Client: The target is an SCP2 domain-containing protein from Hyphomicrobiales: MNQLSELNLDDDFKEAIAADDATRWHLDRKAGLEVWVTLAPAGHEEESFTARLLWQVYPGDLPPSVLFVDPATGRLGVAGAWPTGSGFRPPNDICATWTLEGYLTHPEWKTDPTKRLVIRGNALLLIVRTLQHELDINFAGRCRP

The starting minibinder is: DQERLRARFRRRVRRYRRIERDPAGPEVRRLLERLEAEIEALSAEELRQLIFEIRYRIERYLARRRR

Here is the predicted structure of the unmutated complex.
Amino acid sequence: MNQLSELNLDDDFKEAIAADDATRWHLDRKAGLEVWVTLAPAGHEEESFTARLLWQVYPGDLPPSVLFVDPATGRLGVAGAWPTGSGFRPPNDICATWTLEGYLTHPEWKTDPTKRLVIRGNALLLIVRTLQHELDINFAGRCRP
Amino acid sequence: DQERLRARFRRRVRRYRRIERDPAGPEVRRLLERLEAEIEALSAEELRQLIFEIRYRIERYLARRRR
Repeated sequence: MNQLSELNLDDDFKEAIAADDATRWHLDRKAGLEVWVTLAPAGHEEESFTARLLWQVYPGDLPPSVLFVDPATGRLGVAGAWPTGSGFRPPNDICATWTLEGYLTHPEWKTDPTKRLVIRGNALLLIVRTLQHELDINFAGRCRP
Repeated sequence: DQERLRARFRRRVRRYRRIERDPAGPEVRRLLERLEAEIEALSAEELRQLIFEIRYRIERYLARRRR
């Protein structure tokens, strides 16, 4: 386990919960390099989703794994825990240049400068804000069980 | 390769110490001292990860000072 990654994430987490837009989220710091974020699409505040963000190195040259979890059980692969919409592929992954799963699906993105995620500022906030934005613009309803 | 990566890591640690007397307290200082003492045993992958992590920490510290 990388102690410097955990210290970097801890500092970024403290900053993230104090950000102006943090009232939109519930952020939960888990053990290791794991953060859960609970959020809702704009205009659909009753449709809450919980994503597990998991880094291998914080920050690394790859983005975190981003998967929706069933908040009651913590299980992955639960269709009803997922939104639908462009980029969301319930119950499996978000295929995007800001998720680890996107790079696992599209290895060519690692070497494509037009696709690579560039980290500017707080790396945790970058991911959370990107996820919030994608929900805001692409949300098409909760995935059915 | 590994020797080049060791030199890069040492440079980043020196820069961090110059710009910050470690506001995170003794945890980061002790970690960096341990890593420097063990530097010959670190793999190239470990060194690359550490170089990225310490560069990030320097950048975050400098950005916070501007606010």

Consultant: All the structures and binding outcomes we discuss come from computation, not from measurement.

Client: Take L31I/R60L/R67H first. Binder Leu31 rests on target Gln3 and Leu4, and Arg67 has no stable contact. Arg60 forms salt bridges with target Asp12 and Glu15 and lies against Gly121 and Asn122.

Consultant: This variant is predicted to diminish binding sharply, and no reliable complex emerges. Leucine cannot pair with the two acids, so R60L is a plausible cause, though not a proven one. The starting design stays as the reference, our best so far.

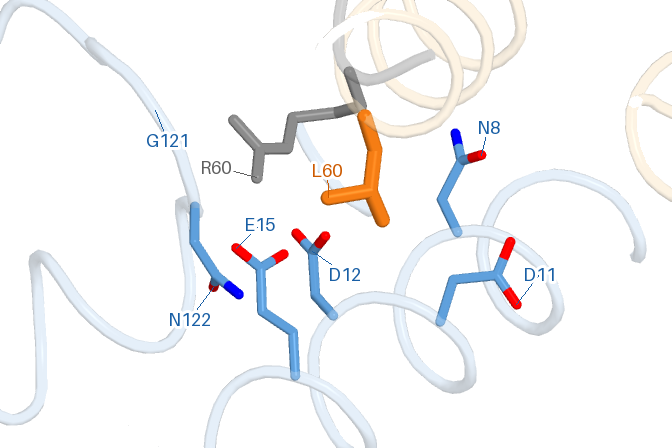
R60L overlaid on the earlier pose near target Asp12 and Glu15, with the old side chain gray, the new one orange and target residues blue. Only one of the repeated predictions is pictured each time, with dashes for its possible hydrogen bonds; the text goes by what most predictions agree on, which may be fewer bonds.

Client: What about E27M/V28Y/R57N? Binder Glu27 lies against target Leu7, which Val28 only grazes. Arg57 hydrogen-bonds to target Asn8 and pairs with Asp11.

Consultant: It is predicted to diminish binding, so the reference stands. Met27 keeps the Leu7 contact, and Tyr28 packs against target Leu4 and Leu7. Asn57 still bonds to Asn8 but loses the salt bridge, which may outweigh the added packing.

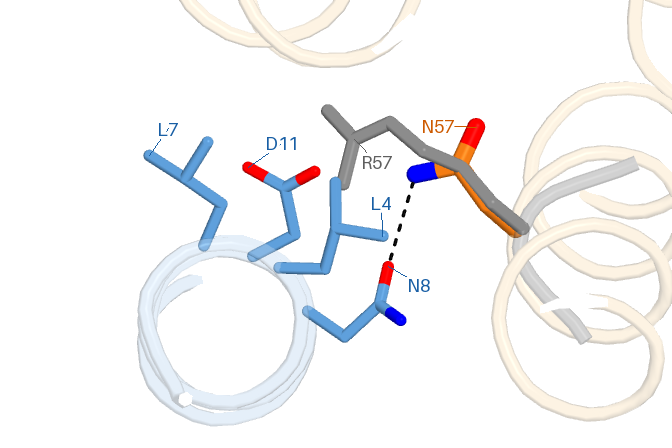
R57N beside target Asn8 and Asp11.

Client: And E27L alone, replacing the glutamate against target Leu7?

Consultant: That is predicted to boost binding and becomes the reference. Leu27 keeps the contact, and binder Phe52 now also reaches target Ile119. A hydrocarbon side chain probably suits the nonpolar Leu7 better than a charged one does.

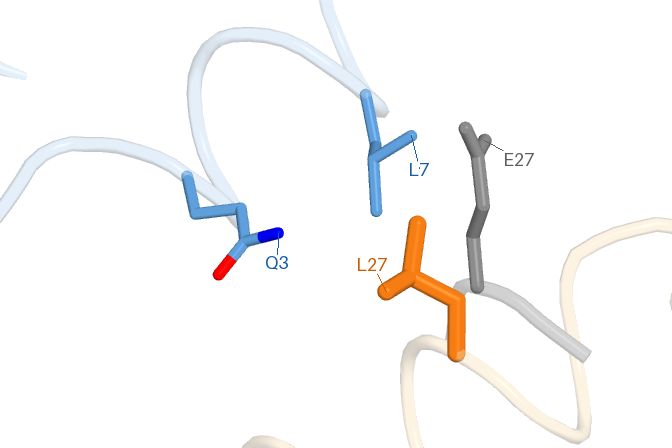
E27L beside target Gln3 and Leu7.

Client: Next is E53D/Y56H/R64M. Binder Glu53 touches target Leu4 and Val57 and hydrogen-bonds with Ser5 and Asn8. Tyr56 sits among target Asn8, Tyr58 and Pro59, bonding to Asp12 and the backbone of Gly121 and Ala123. Arg64 pairs with target Asp12 and Glu15.

Consultant: The combination is predicted to diminish binding greatly and is dropped. Asp53 keeps its hydrogen bonds but loses Val57, and Met64 makes no lasting contact. His56 still bonds to Asp12 but loses Tyr58 and both backbone bonds, probably because it lacks tyrosine's reach.

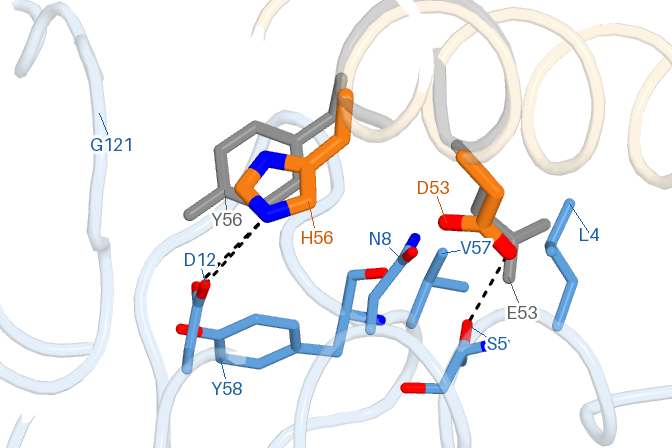
Y56H and E53D among target Ser5, Asn8, Asp12 and Val57.

Client: How does R34T/Y56T/R64H fare? Binder Arg34 hydrogen-bonds to target Gln3, while Tyr56 and Arg64 have the contacts just described.

Consultant: It too is predicted to diminish binding severely and is discarded. Thr34 and His64 have no stable contacts, and Thr56 touches only target Asn8 and Pro59. Both variants that shrink Tyr56 lose heavily, suggesting it is an anchor, although both also change other residues.

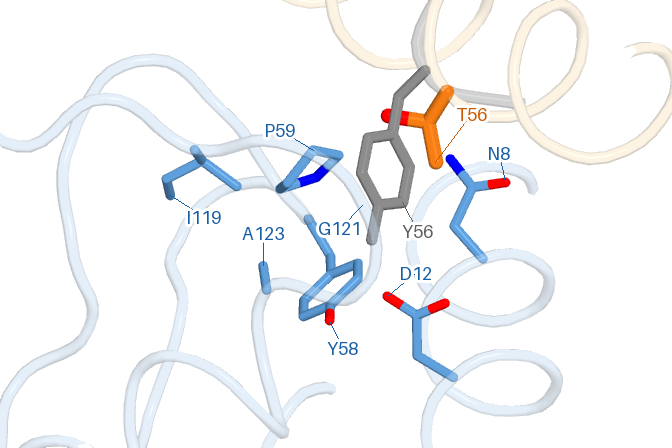
Y56T near target Asn8, Asp12 and Pro59.

Client: Consider A7R/E46D/E53Q. Of these binder residues, only Glu53 engages the target, at Leu4, Ser5, Asn8 and Val57.

Consultant: Predicted binding is about the same, so the reference holds. Arg7 and Asp46 remain uninvolved. Gln53 preserves the hydrogen bonds and trades some packing for target Tyr58, suggesting that the negative charge is unnecessary.

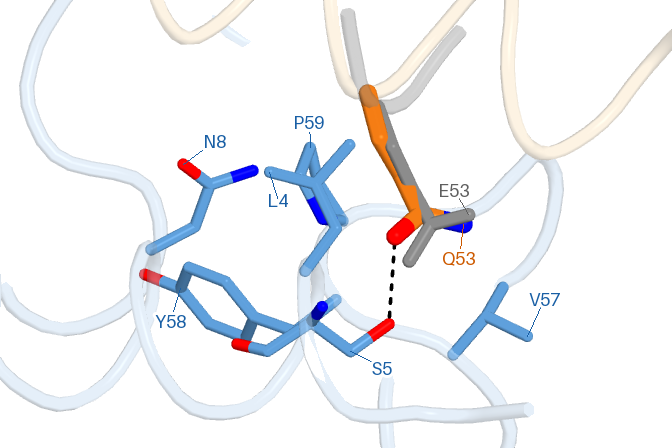
E53Q near target Ser5, Asn8 and Tyr58.

Client: What of F52Y/R57V/R60P? Binder Phe52 covers target Pro59, Gly60, Asp61 and Ile119. The arginines pair with target Asp11, Asp12 and Glu15.

Consultant: These mutations are predicted to diminish binding drastically, leaving no dependable pose, and none is kept. Both arginines' salt bridges become impossible, and proline may distort the binder's third helix. The effect of Tyr52 cannot be separated out.

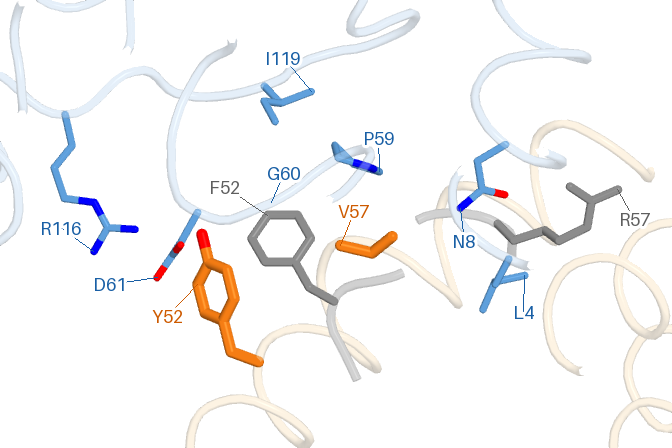
R57V and F52Y overlaid on the earlier pose, near target Asn8, Pro59 and Asp61.

Client: Then R21S/F52Q/E53Q? Binder Arg21 has no regular partner, Phe52 lies on the target's Pro59 loop, and Glu53 bonds with target Ser5 and Asn8.

Consultant: Together they are predicted to boost binding, giving a new reference. Ser21 makes no contact, and Gln53 retains the glutamate's interactions. Gln52 gives up target Asp61 and Ile119 but keeps Pro59 and Gly60, adding a hydrogen bond to the Gly60 backbone. An amide may suit that loop, though no mutation here is isolated.

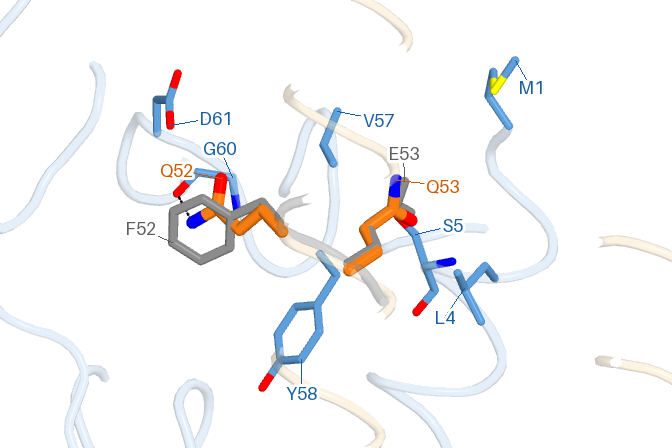
E53Q and F52Q near target Ser5, Val57 and Gly60.

Client: Now V28A/E46D/R57A. Binder Val28 touches target Leu4, and Glu46 touches target Met1. Arg57 bonds to target Asn8 and the Leu7 backbone and pairs with Asp11.

Consultant: The variant is predicted to diminish binding and is set aside. Ala28 merely brushes Leu7, Ala57 hardly reaches Asn8, and Asp46 loses Met1. Binder Gln52 also loses its bond to target Gly60. As with Asn57, the missing salt bridge is a likely contributor.

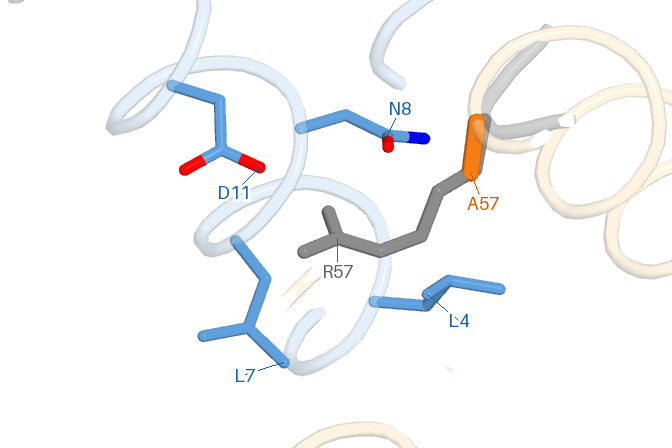
R57A beside target Leu7, Asn8 and Asp11.

Client: And V28E/Q53D/R64Y? Binder Val28 rests on target Leu4, Gln53 spans target Leu4, Ser5, Asn8 and Val57, and Arg64 pairs with target Asp12 and Glu15.

Consultant: That set is predicted to diminish binding steeply, with no trustworthy pose, so the reference stays. Placing two acids near the nonpolar Leu4 may be costly, and aspartate is also shorter than glutamine.

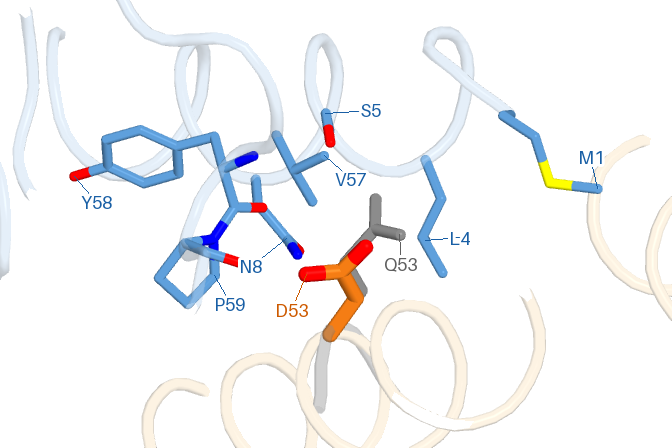
Q53D overlaid on the earlier pose, near target Leu4, Ser5 and Val57.

Client: What does E46D do by itself, given that binder Glu46 touches target Met1?

Consultant: It leaves predicted binding essentially unchanged and is not adopted. The shorter Asp46 loses Met1, so that contact seems to matter little. This points to V28A or R57A for the loss when all three are combined.

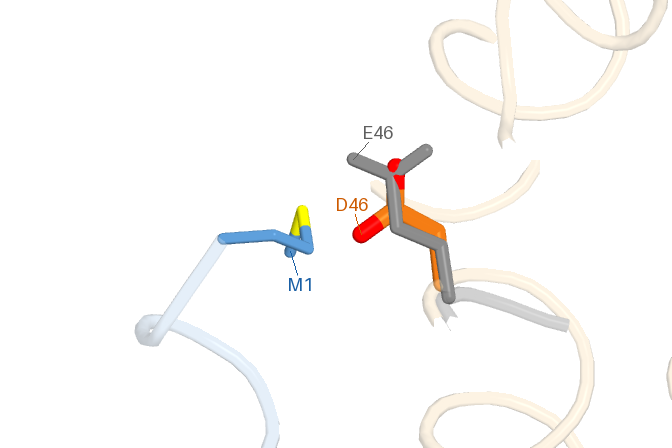
E46D beside target Met1.

Client: How about R6K? Binder Arg6, in the first helix, has no stable target contact.

Consultant: No real change in binding is predicted, and the reference remains. Lys6 has no partner either, as expected for a similar residue away from the interface.

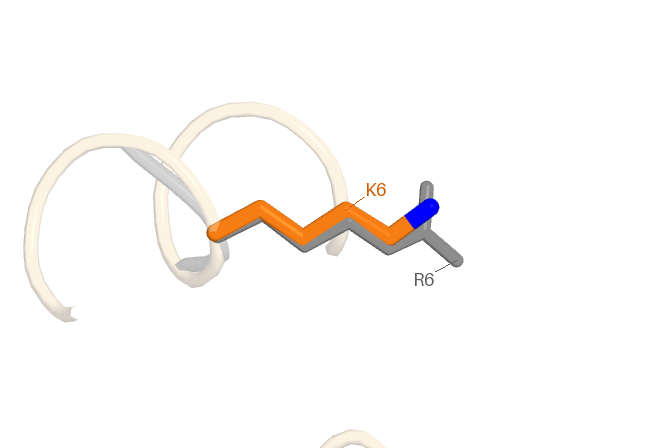
R6K, with no target residue near enough to show.

Client: Take L35M/E46Q/R64H. Binder Leu35 and Glu46 touch target Met1, and Arg64 pairs with target Asp12 and Glu15.

Consultant: Predicted binding holds roughly level, so nothing is carried forward. All three positions lose their contacts, but binder Tyr61 gains a hydrogen bond to target Asp11, and Gln52 gains one to the target's Asp61 backbone. The lost contacts may be minor or offset by these gains.

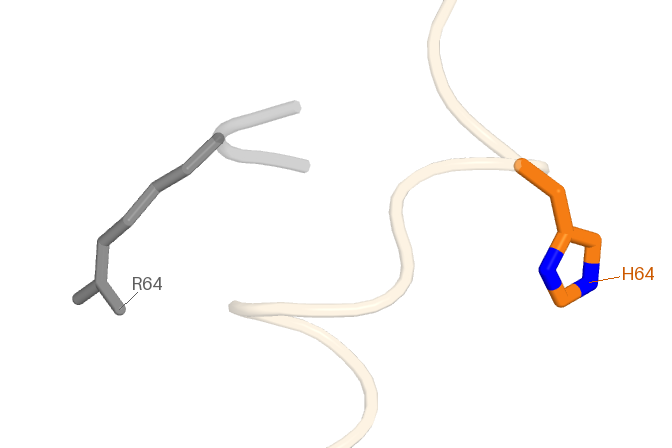
R64H, with the old binder overlaid on the new pose and no target residue near enough to show.

Client: What happens with L35F/L42N/Q53S? Binder Leu35 rests on target Met1, which Leu42 just brushes. Gln53 bonds with target Ser5 and Asn8 and touches Leu4 and Val57.

Consultant: It is predicted to diminish binding markedly and is rejected. Phe35 only skims Met1 and Leu4, and Asn42 has no contact. Ser53 keeps Leu4 and the bond from its own backbone to Asn8, but loses Ser5 and Val57. Serine is probably too short, though the other mutations may contribute.

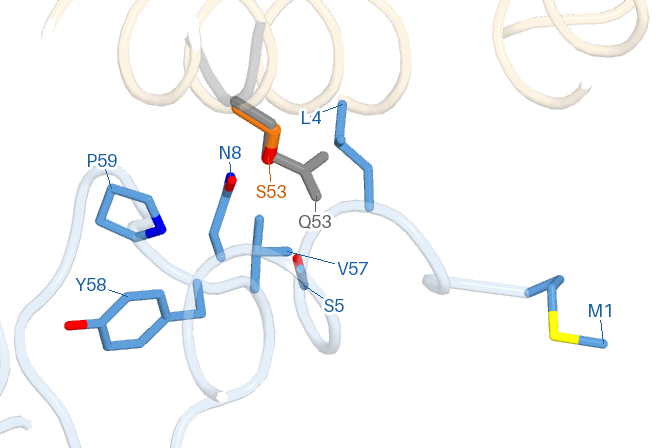
Q53S near target Leu4, Ser5 and Val57.

Client: And Q49S, where binder Gln49 lies against target Val57?

Consultant: Binding is predicted to stay much the same, and we keep the reference. Ser49 scarcely reaches Val57, and binder Gln52 loses its bond to target Gly60. Neither interaction looks essential, so that bond alone may not explain the gain from R21S/F52Q/E53Q.

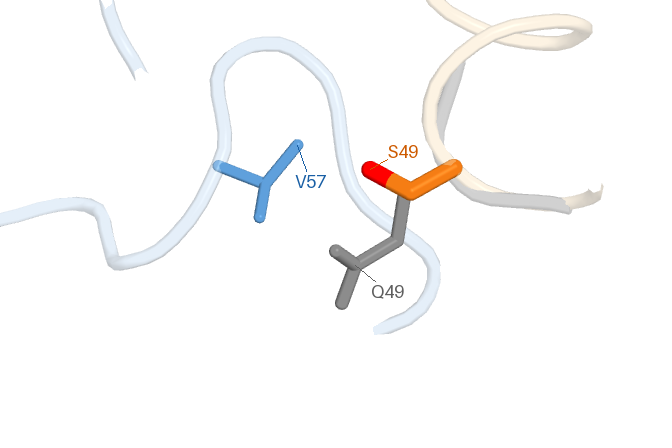
Q49S beside target Val57.

Client: What about R64Y alone, replacing a binder arginine paired with target Asp12 and Glu15?

Consultant: The prediction barely moves, so the reference stands. Tyr64 has no lasting contact, while binder Arg60 and Tyr61 pick up target Asp11. Arg64 appears dispensable, which suggests that the heavy losses in variants replacing it come mainly from their other mutations.

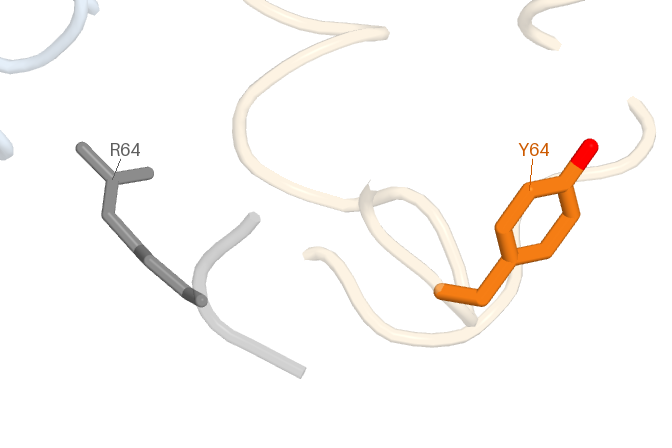
R64Y, with the old binder overlaid on the new pose and no target residue near enough to show.

Client: Next, E46D/A63E/R65A. Binder Glu46 touches target Met1, while Ala63 and Arg65 have no regular partners.

Consultant: This is predicted to boost binding and becomes the reference. Asp46 and Ala65 make no stable contact, Glu63 grazes target Gly121, and binder Tyr61 bonds to target Asp11. E46D alone is neutral, which points toward the other two mutations, but the contacts do not clearly explain the gain.

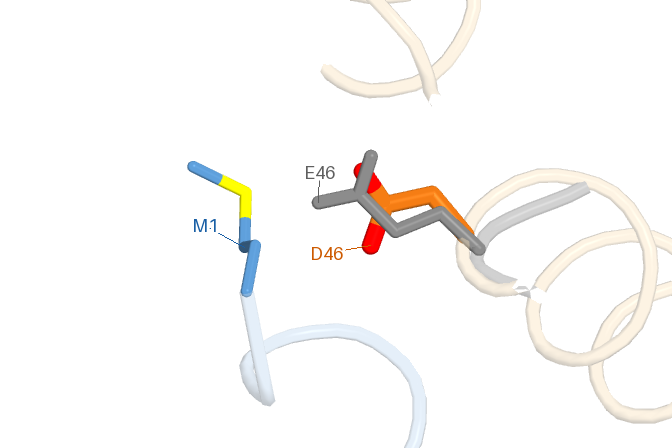
E46D beside target Met1.

Client: And R57E/R60K/E63F? Binder Arg57 engages target Leu7, Asn8 and Asp11. Arg60 pairs with target Asp12 and Glu15, and Glu63 brushes target Gly121.

Consultant: The variant is predicted to diminish binding sharply, with no credible pose, and is dropped. Glu57 would put a negative charge beside Asp11, probably causing repulsion. Lys60 keeps its charge but may not reproduce arginine's hydrogen bonds. The individual effects remain unresolved.

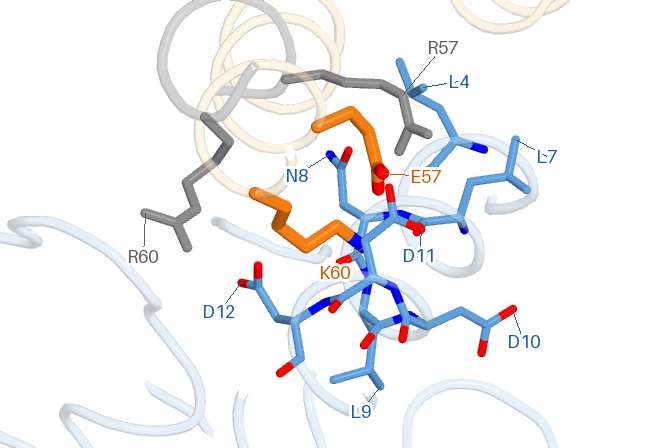
R60K and R57E overlaid on the earlier pose, near target Asn8, Asp11 and Asp12.

Client: Which design is best overall?

Consultant: The one carrying R21S/E27L/E46D/F52Q/E53Q/A63E/R65A. It has a confidently modelled interface and is predicted to bind far better than the start.

Its sequence is: DQERLRARFRRRVRRYRRIESDPAGPLVRRLLERLEAEIEALSAEDLRQLIQQIRYRIERYLERARR

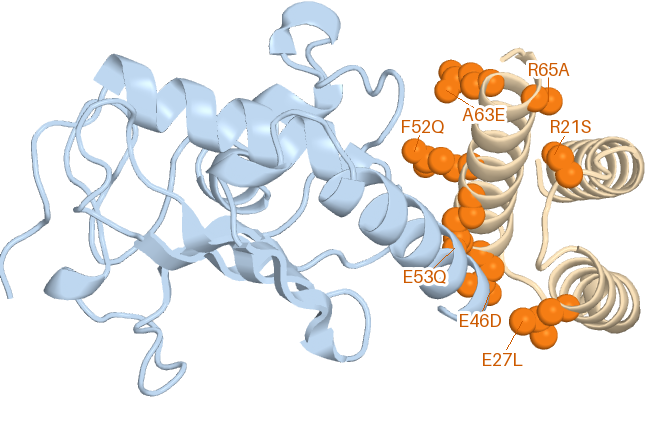
The final complex, with the target pale blue, the binder pale orange and side chains that differ from the start as orange spheres.

Client: So what does this target want from a binder?

Consultant: The predictions favor an interface carried by the binder's third helix. Tyr56 supplies a long aromatic side chain that bonds to target Asp12 and the backbone of Gly121 and Ala123. Arg57 and Arg60 supply positive charge for target Asp11, Asp12 and Glu15. Binder position 53 suits glutamine or glutamate, long enough to bond with target Ser5 while packing nearby, and glutamine at 52 fits the target's Pro59 loop. On the second helix, leucine at 27 is favored against target Leu7, with Leu31 covering target Leu4.

Binder positions 6, 46, 49 and 64 tolerate the substitutions tried. The predictions argue against shortening 53 or 56, replacing the arginines at 57 and 60, or introducing proline into that helix, although each of those warnings rests on variants with several mutations.